# Fitting a minibinder to a MarR family regulator

We begin with the surface the binder covers: a helical face of the target, together with the strands and loop beside it, rich in lysine and arginine. The target is a DNA-binding MarR family transcriptional regulator from Sphingomonadaceae, possibly just one domain of it, and the binder is a 77-residue miniprotein. Every structure and binding outcome we discuss comes from a prediction model, and none has been measured in an assay.

Here is the target: MDVQAYEAPLTKWKATVLDYVRSGVPDLTNRQMALLMLIHMDEGPHTIRGVAKLLKVTKPVITRALNRLTDLRLARRAPNPADKRDVFAVATPEGAEFLQKLQRLSLGHA

And here is the starting binder: QKKFTEKDEDILNDFENYFYYLFGIDSPKYLKGKKLPYTKEELFEIFYDYVKDNEDFEGGRERARELFDEFWRRINQ

The binder's first helix lies along the target, with Asp10 and Asp14 pairing with target Lys59 and, further along, Tyr20 and Tyr21 resting on target Arg77. The following loop and second helix reach the target's Thr70 and Asp71, and the third helix touches its Arg85. A script chooses the replacements, always in the binder, and we compare each variant with the best design so far.

## 1. Position 13

First comes the binder carrying asparagine 13 to lysine, which is predicted to bind far less well than the starting design. Asn13, in the first helix, lies against the target's Lys59 and Pro60 and hydrogen-bonds to its Thr63. With lysine, the model cannot place the binder reliably. A long, positive side chain probably suits this spot poorly, so close to a target lysine.

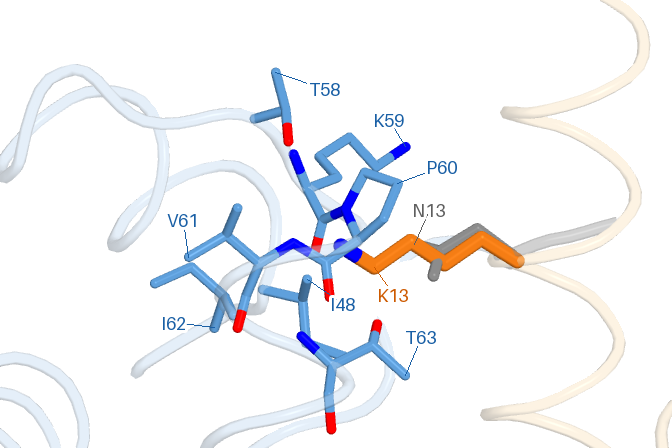
Asparagine 13 to lysine, laid onto the earlier design's pose, with the old side chain gray, the new one orange and target residues, including Lys59, Pro60 and Thr63, blue. Throughout, dashed lines are the polar contacts of just the one model drawn; the text goes by what most predictions agree on, which may be fewer bonds.

## 2. Position 20

Tyrosine 20 to aspartate is expected to weaken binding. This first-helix tyrosine rests on the target's Arg77, and without it no dependable pose emerges. You might expect an acid to suit an arginine, but the broad ring may offer a surface that short aspartate cannot.

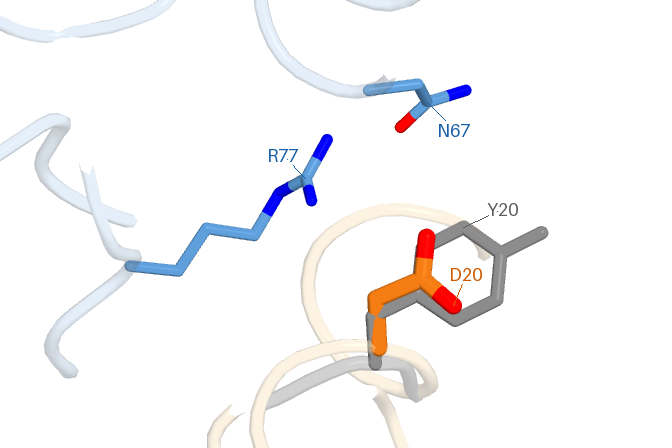
Tyrosine 20 to aspartate, with target Asn67 and Arg77.

## 3. Position 16

For glutamate 16 to phenylalanine, the prediction is a loss of affinity. Glu16 hydrogen-bonds from the first helix to the target's Asn67. Phenylalanine has no polar group to do that, which may be why the binder's placement becomes uncertain.

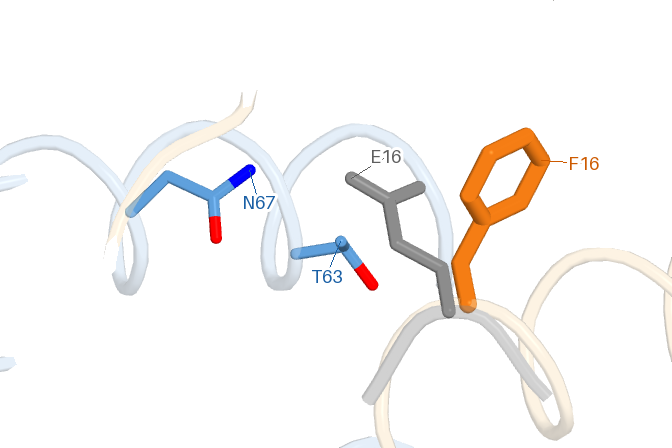
Glutamate 16 to phenylalanine, with target Thr63 and Asn67.

## 4. Positions 14, 16, 26 and 50

Together, aspartate 14 to glutamate, glutamate 16 to proline, aspartate 26 to glutamate and tyrosine 50 to asparagine are a large predicted loss for binding. The original residues contact the target's Lys59, Asn67, Thr70 and Arg85, respectively, and the variant has no convincing pose. Proline inside a helix is a natural suspect, since it breaks the backbone hydrogen bonding, but we cannot separate the replacements.

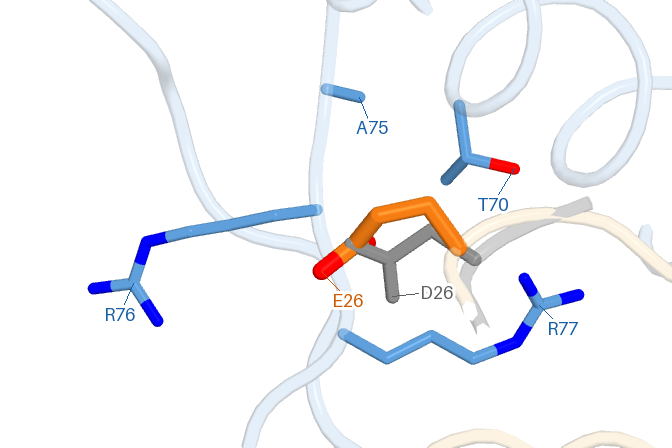
Aspartate 26 to glutamate, with target Thr70, Ala75, Arg76 and Arg77.

## 5. Positions 13, 14, 20 and 27

With asparagine 13 to glutamine, aspartate 14 to asparagine, tyrosine 20 to histidine and serine 27 to glutamate, the complex is likely looser. The model is unsure where this binder sits. Position 14 loses the charge that paired with target Lys59, and loop position 27, which hydrogen-bonded to target Asp71, now shares that residue's negative charge. Either could hurt, as could the altered shapes at 13 and 20.

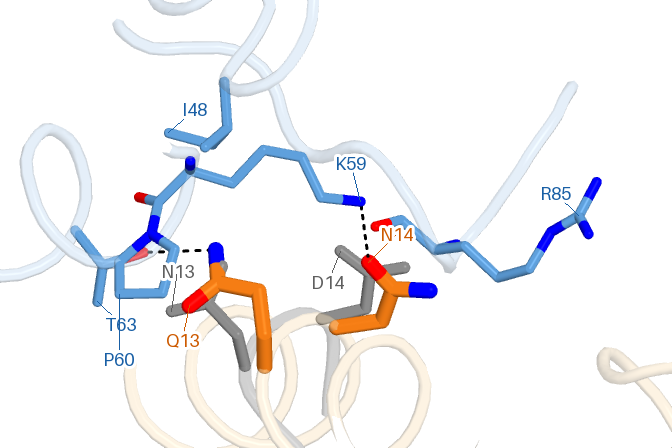
Asparagine 13 to glutamine and aspartate 14 to asparagine, with target residues including Lys59, Thr63 and Arg85.

## 6. Position 17

With asparagine 17 to threonine, predicted affinity declines steeply. From the first helix, Asn17 nestles against the target's Ile48 and Val87 while hydrogen-bonding to its Thr63 and Arg77. The threonine variant finds no reliable pose. Threonine is polar too, but it is shorter and branches near the backbone, so it probably cannot bridge those partners.

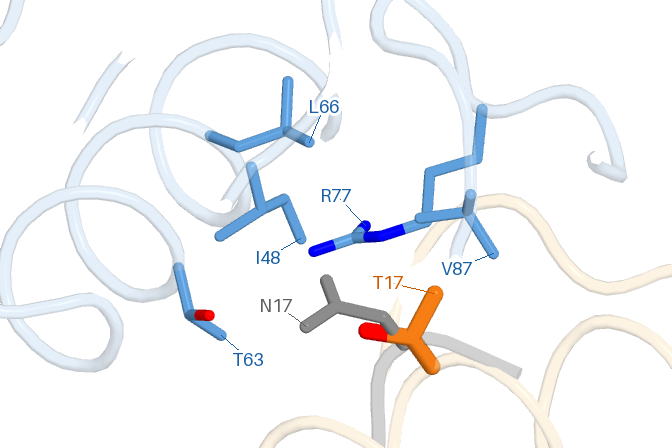
Asparagine 17 to threonine, with target Ile48, Thr63, Leu66, Arg77 and Val87.

## 7. Position 55

Next is the binder carrying glutamate 55 to valine, which is predicted to outperform the best design so far by a wide margin. Neither residue at this loop position makes a steady contact with the target. Elsewhere, binder Ser27 stops packing on target Asp71, and binder Lys29 comes near the like charge of target Arg68. These contacts do not explain the gain. We carry Val55 forward.

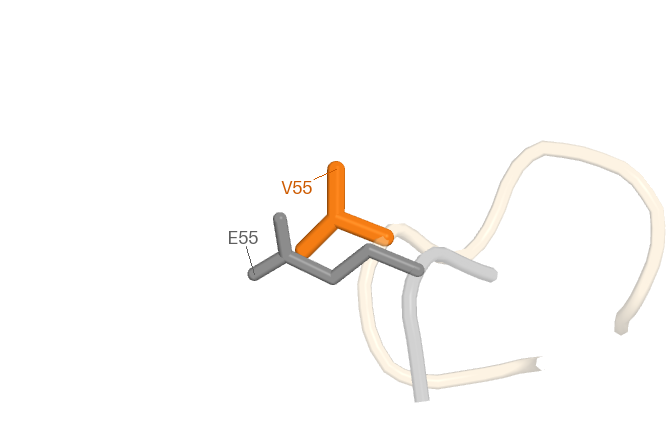
Glutamate 55 to valine, with no target residue close enough to be drawn.

## 8. Positions 13, 17, 18 and 50

Asparagine 13 to arginine, asparagine 17 to aspartate, tyrosine 18 to histidine and tyrosine 50 to aspartate are together expected to weaken binding greatly. No trustworthy pose remains. Both asparagines that bonded to target Thr63 are gone, as are the tyrosines that grazed target Lys84 and lay on Arg85. Arginine at 13 may share lysine's difficulty, though this variant cannot establish that.

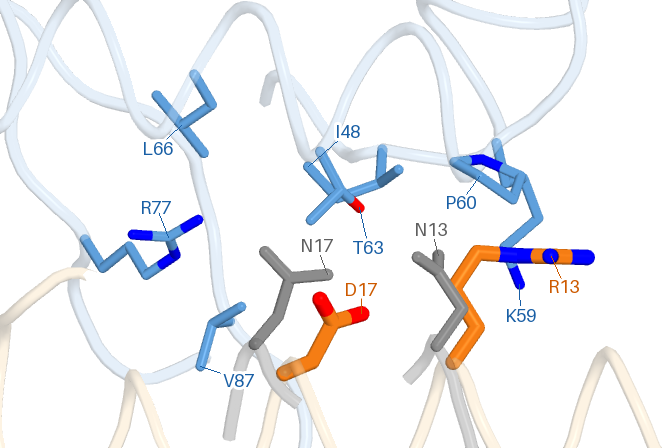
Asparagine 17 to aspartate and asparagine 13 to arginine, laid onto the earlier design's pose, with target residues including Lys59, Thr63 and Arg77.

## 9. Position 17

For asparagine 17 to threonine, now alongside Val55, the prediction is a large loss of affinity. Once more the pose is uncertain. Whatever Val55 contributes, it apparently cannot make up for losing the asparagine's links to target Thr63 and Arg77.

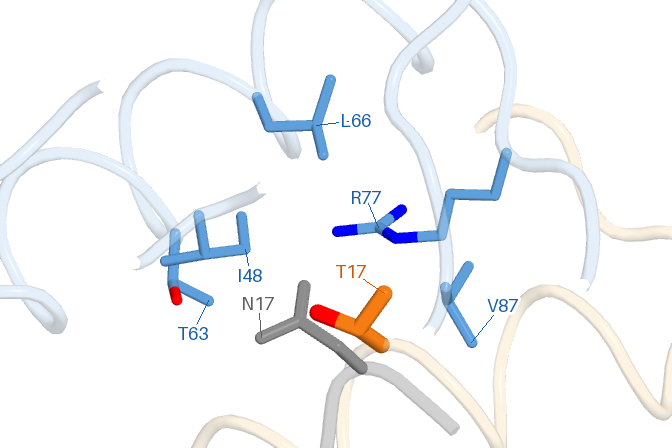
Asparagine 17 to threonine, with target Ile48, Thr63, Leu66, Arg77 and Val87.

## 10. Position 21

Tyrosine 21 to alanine is predicted to be about neutral for binding. Tyr21, late in the first helix, lies on the target's Arg77, Ala78 and Pro79. Alanine keeps those contacts and also reaches target Val87, although binder Asp10 stops packing on target Lys59. So the ring seems dispensable here, with a methyl group enough to meet this surface. The best design so far keeps its tyrosine.

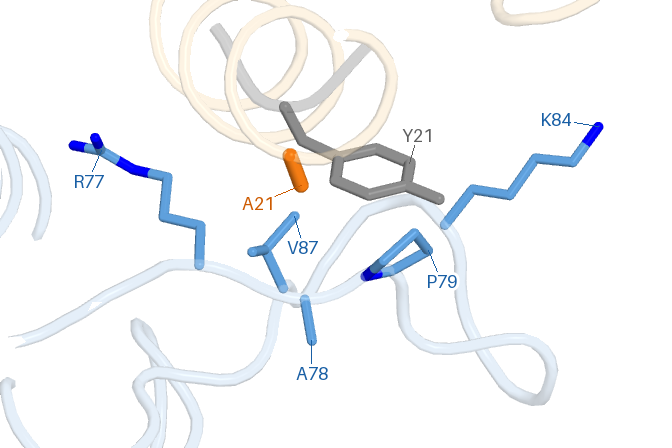
Tyrosine 21 to alanine, with target Arg77, Ala78, Pro79, Lys84 and Val87.

## 11. Position 53

With aspartate 53 to tryptophan, the complex is likely much looser. Asp53, in the third helix, has no steady partner on the target, whereas tryptophan leans on target Lys84. Notice that an added contact need not help. Removing a negative charge near a basic loop might be costly, but the contacts alone do not account for the loss.

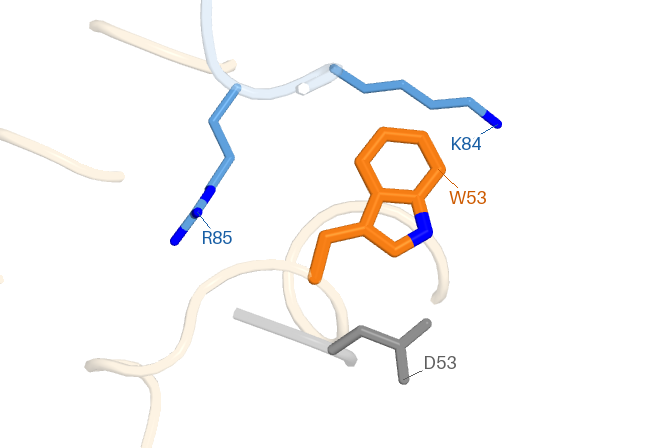
Aspartate 53 to tryptophan, with target Lys84 and Arg85.

## 12. Positions 13, 14, 17 and 21

With asparagine 13 to valine, aspartate 14 to proline, asparagine 17 to aspartate and tyrosine 21 to arginine, predicted affinity falls sharply. The model finds no convincing arrangement. Valine cannot hydrogen-bond to target Thr63, proline gives up the salt bridge to target Lys59 and may bend the helix, and arginine brings positive charge toward target Arg77. Any of the replacements may contribute.

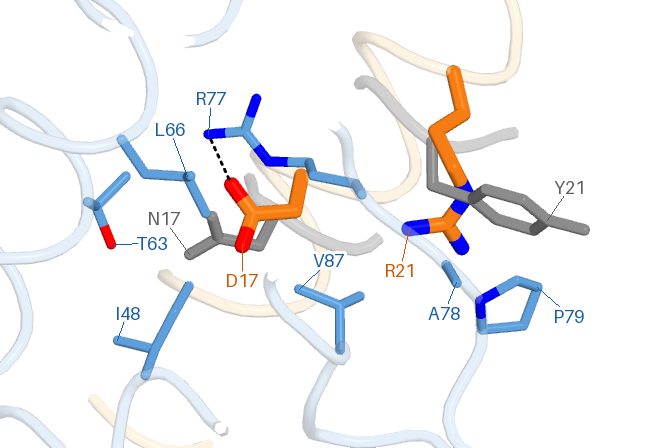
Asparagine 17 to aspartate and tyrosine 21 to arginine, with target residues including Thr63, Arg77 and Pro79.

## 13. Positions 25, 26, 27 and 33

Now we have the binder carrying isoleucine 25 to proline, aspartate 26 to asparagine, serine 27 to glycine and glycine 33 to glutamate, which is predicted to fall far short of the best design so far. Before the change, Ile25 brushes target Arg77, the Asp26 backbone bonds to target Thr70 and Asp71, and Ser27 also bonds to Asp71. Gly33, in the second helix, has no steady contact. Afterward there is no reliable pose, perhaps because the loop changes shape.

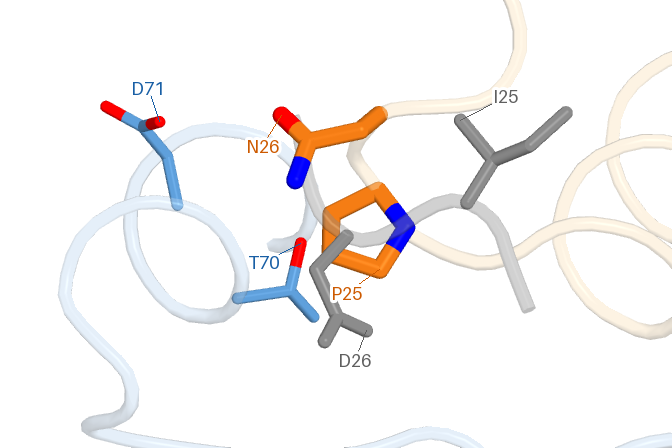
Aspartate 26 to asparagine and isoleucine 25 to proline, laid onto the earlier design's pose, with target Thr70 and Asp71.

## 14. Positions 17, 21, 26 and 30

We expect asparagine 17 to valine, tyrosine 21 to glutamate, aspartate 26 to glutamate and tyrosine 30 to tryptophan to weaken binding substantially. The binder's position becomes uncertain. Valine cannot supply the hydrogen bonds to target Thr63 and Arg77, which fits what we saw with threonine. Still, the other replacements alter residues touching target Pro79, Thr70 and, lightly, Asp71, so the blame stays open.

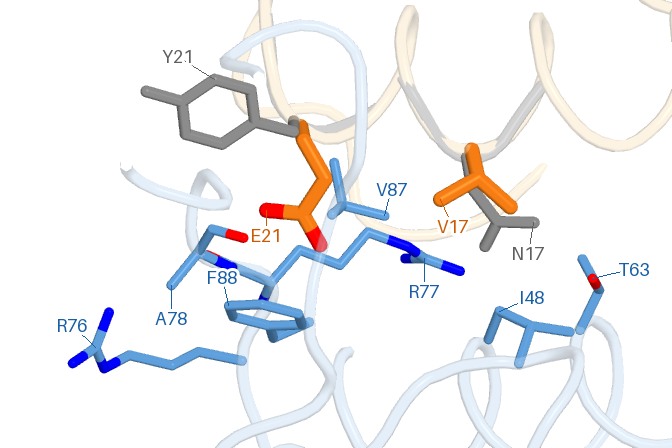
Asparagine 17 to valine and tyrosine 21 to glutamate, laid onto the earlier design's pose, with target residues including Thr63, Arg77 and Val87.

## 15. Positions 10, 11, 13 and 28

For aspartate 10 to glutamate, isoleucine 11 to leucine, asparagine 13 to aspartate and proline 28 to glutamate, the prediction is a large loss of affinity. Glu10 keeps the salt bridge to target Lys59 and adds one to Arg49. Asp13 retains the asparagine's contacts, position 11 stays clear of the target, and binder Glu16 gains bonds to target Arg64 and Asn67.

In the second helix, however, Pro28 rested on target Asn67, while Glu28 only skims the like-charged Asp71. That might outweigh the new salt bridges, but no variant tests it alone.

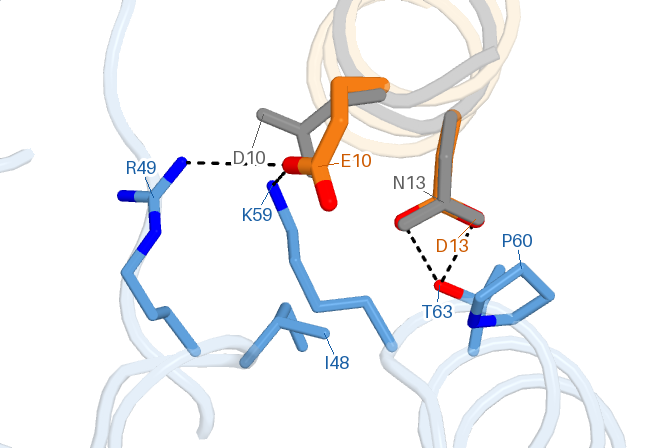
Asparagine 13 to aspartate and aspartate 10 to glutamate, with target Ile48, Arg49, Lys59, Pro60 and Thr63.

## 16. Position 25

Isoleucine 25 to proline is, on its own, a predicted loss for binding. The light touch on target Arg77 disappears, and neighboring Asp26 loses its backbone bonds to target Thr70 and Asp71. Binder Glu16 and Tyr20 gain contacts around target Asn67, evidently without compensating. In this setting, rigid proline seems to cost the loop its hold without providing another.

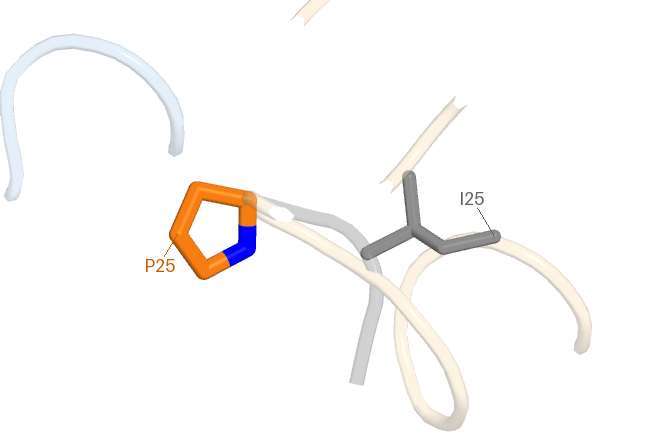
Isoleucine 25 to proline, with no target residue close enough to be drawn.

## 17. Positions 21, 25, 27 and 50

With tyrosine 21 to alanine, isoleucine 25 to proline, serine 27 to glycine and tyrosine 50 to tryptophan, the complex is likely much tighter. Ala21 again adds target Val87 to its contacts. The loop changes partners: Asp26 gives up its backbone bonds to target Thr70 and Asp71, and Gly27 only grazes those residues, but Pro25 now packs against target Arg76 and forms a backbone-to-backbone hydrogen bond with Arg77.

Where Tyr50 lay on target Arg85, Trp50 covers Lys84 as well and hydrogen-bonds to its backbone, as the indole NH is well suited to do. Binder Asp10 and Asp14 also gain salt bridges to Arg85.

Remember that Ala21 alone looks neutral and Pro25 alone unfavorable. Perhaps the smaller alanine and flexible glycine let the proline settle against the target's strand, or perhaps tryptophan supplies much of the gain. We cannot tell, and all four replacements go forward together.

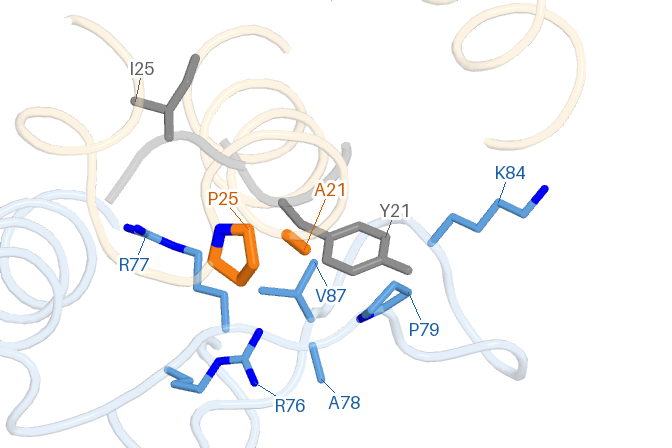
Tyrosine 21 to alanine and isoleucine 25 to proline, with target residues including Arg76, Arg77, Pro79 and Val87.

## 18. Positions 17, 27, 38 and 50

With asparagine 17 to aspartate, glycine 27 to alanine, tyrosine 38 to glutamate and tryptophan 50 to tyrosine, predicted affinity drops a long way. Asp17 keeps the packing and the bond to target Thr63, and forms a salt bridge with Arg77, though burying a charge beside target Ile48 and Val87 may be costly. Ala27 makes no steady contact, nor does either residue at loop position 38.

Tyr50 retains only the packing on target Lys84. Binder Asp10 and Asp14 lose their salt bridges to target Arg85, and Pro25 shifts from target Arg76 to Thr70. Much of the previous gain in contacts is undone, which may explain the decline, but no single replacement is isolated.

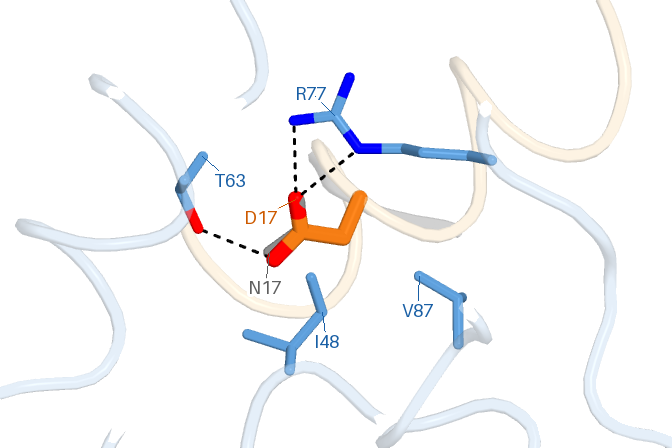
Asparagine 17 to aspartate, with target Ile48, Thr63, Arg77 and Val87.

## What this target asks of a binder

The best design overall is variant 17, which carries Ala21, Pro25, Gly27, Trp50 and Val55. It is predicted to bind far better than the start, with a confidently modelled interface.

Here is its sequence: QKKFTEKDEDILNDFENYFYALFGPDGPKYLKGKKLPYTKEELFEIFYDWVKDNVDFEGGRERARELFDEFWRRINQ

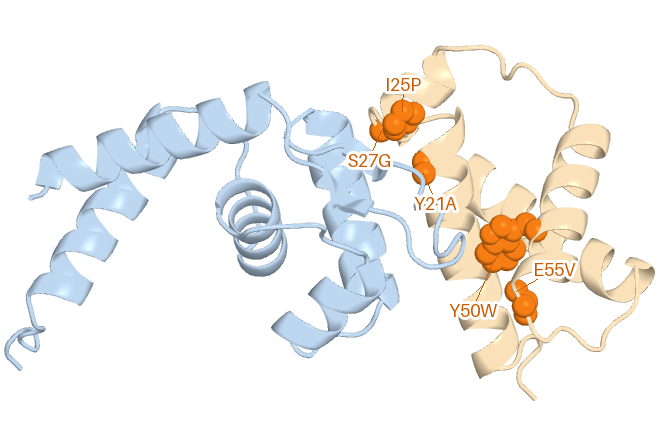
The whole final complex, with the target pale blue, the binder pale orange and the side chains that differ from the start as orange spheres.

The predictions favor a first helix with compact polar residues at its center: Asn13 bonding to target Thr63, and Asn17 bridging Thr63 and Arg77. Around them, they favor binder Glu16 facing target Asn67, the Tyr20 ring on target Arg77, and acids at 10 and 14 paired with target Lys59 and Arg85. Position 21 needs no more than alanine.

As a set, Ala21, Pro25, Gly27 and Trp50 are favored, bringing the binder's loop against the target's strand, where binder Asp26 pairs with Arg76, and laying a large ring across target Lys84 and Arg85. Val55 ends up touching that same arginine, although its predicted benefit appears before the contact does.

The predictions argue against lysine at 13, phenylalanine at 16, threonine at 17, aspartate at 20, tryptophan at 53, and proline at 25 on its own. Prolines within the first helix also look risky, though we see them only in combinations. On this basic surface, extra salt bridges are no guarantee of better predicted binding, and the favored design is one that keeps the central hydrogen bonds while fitting closely against the target's strand and loop.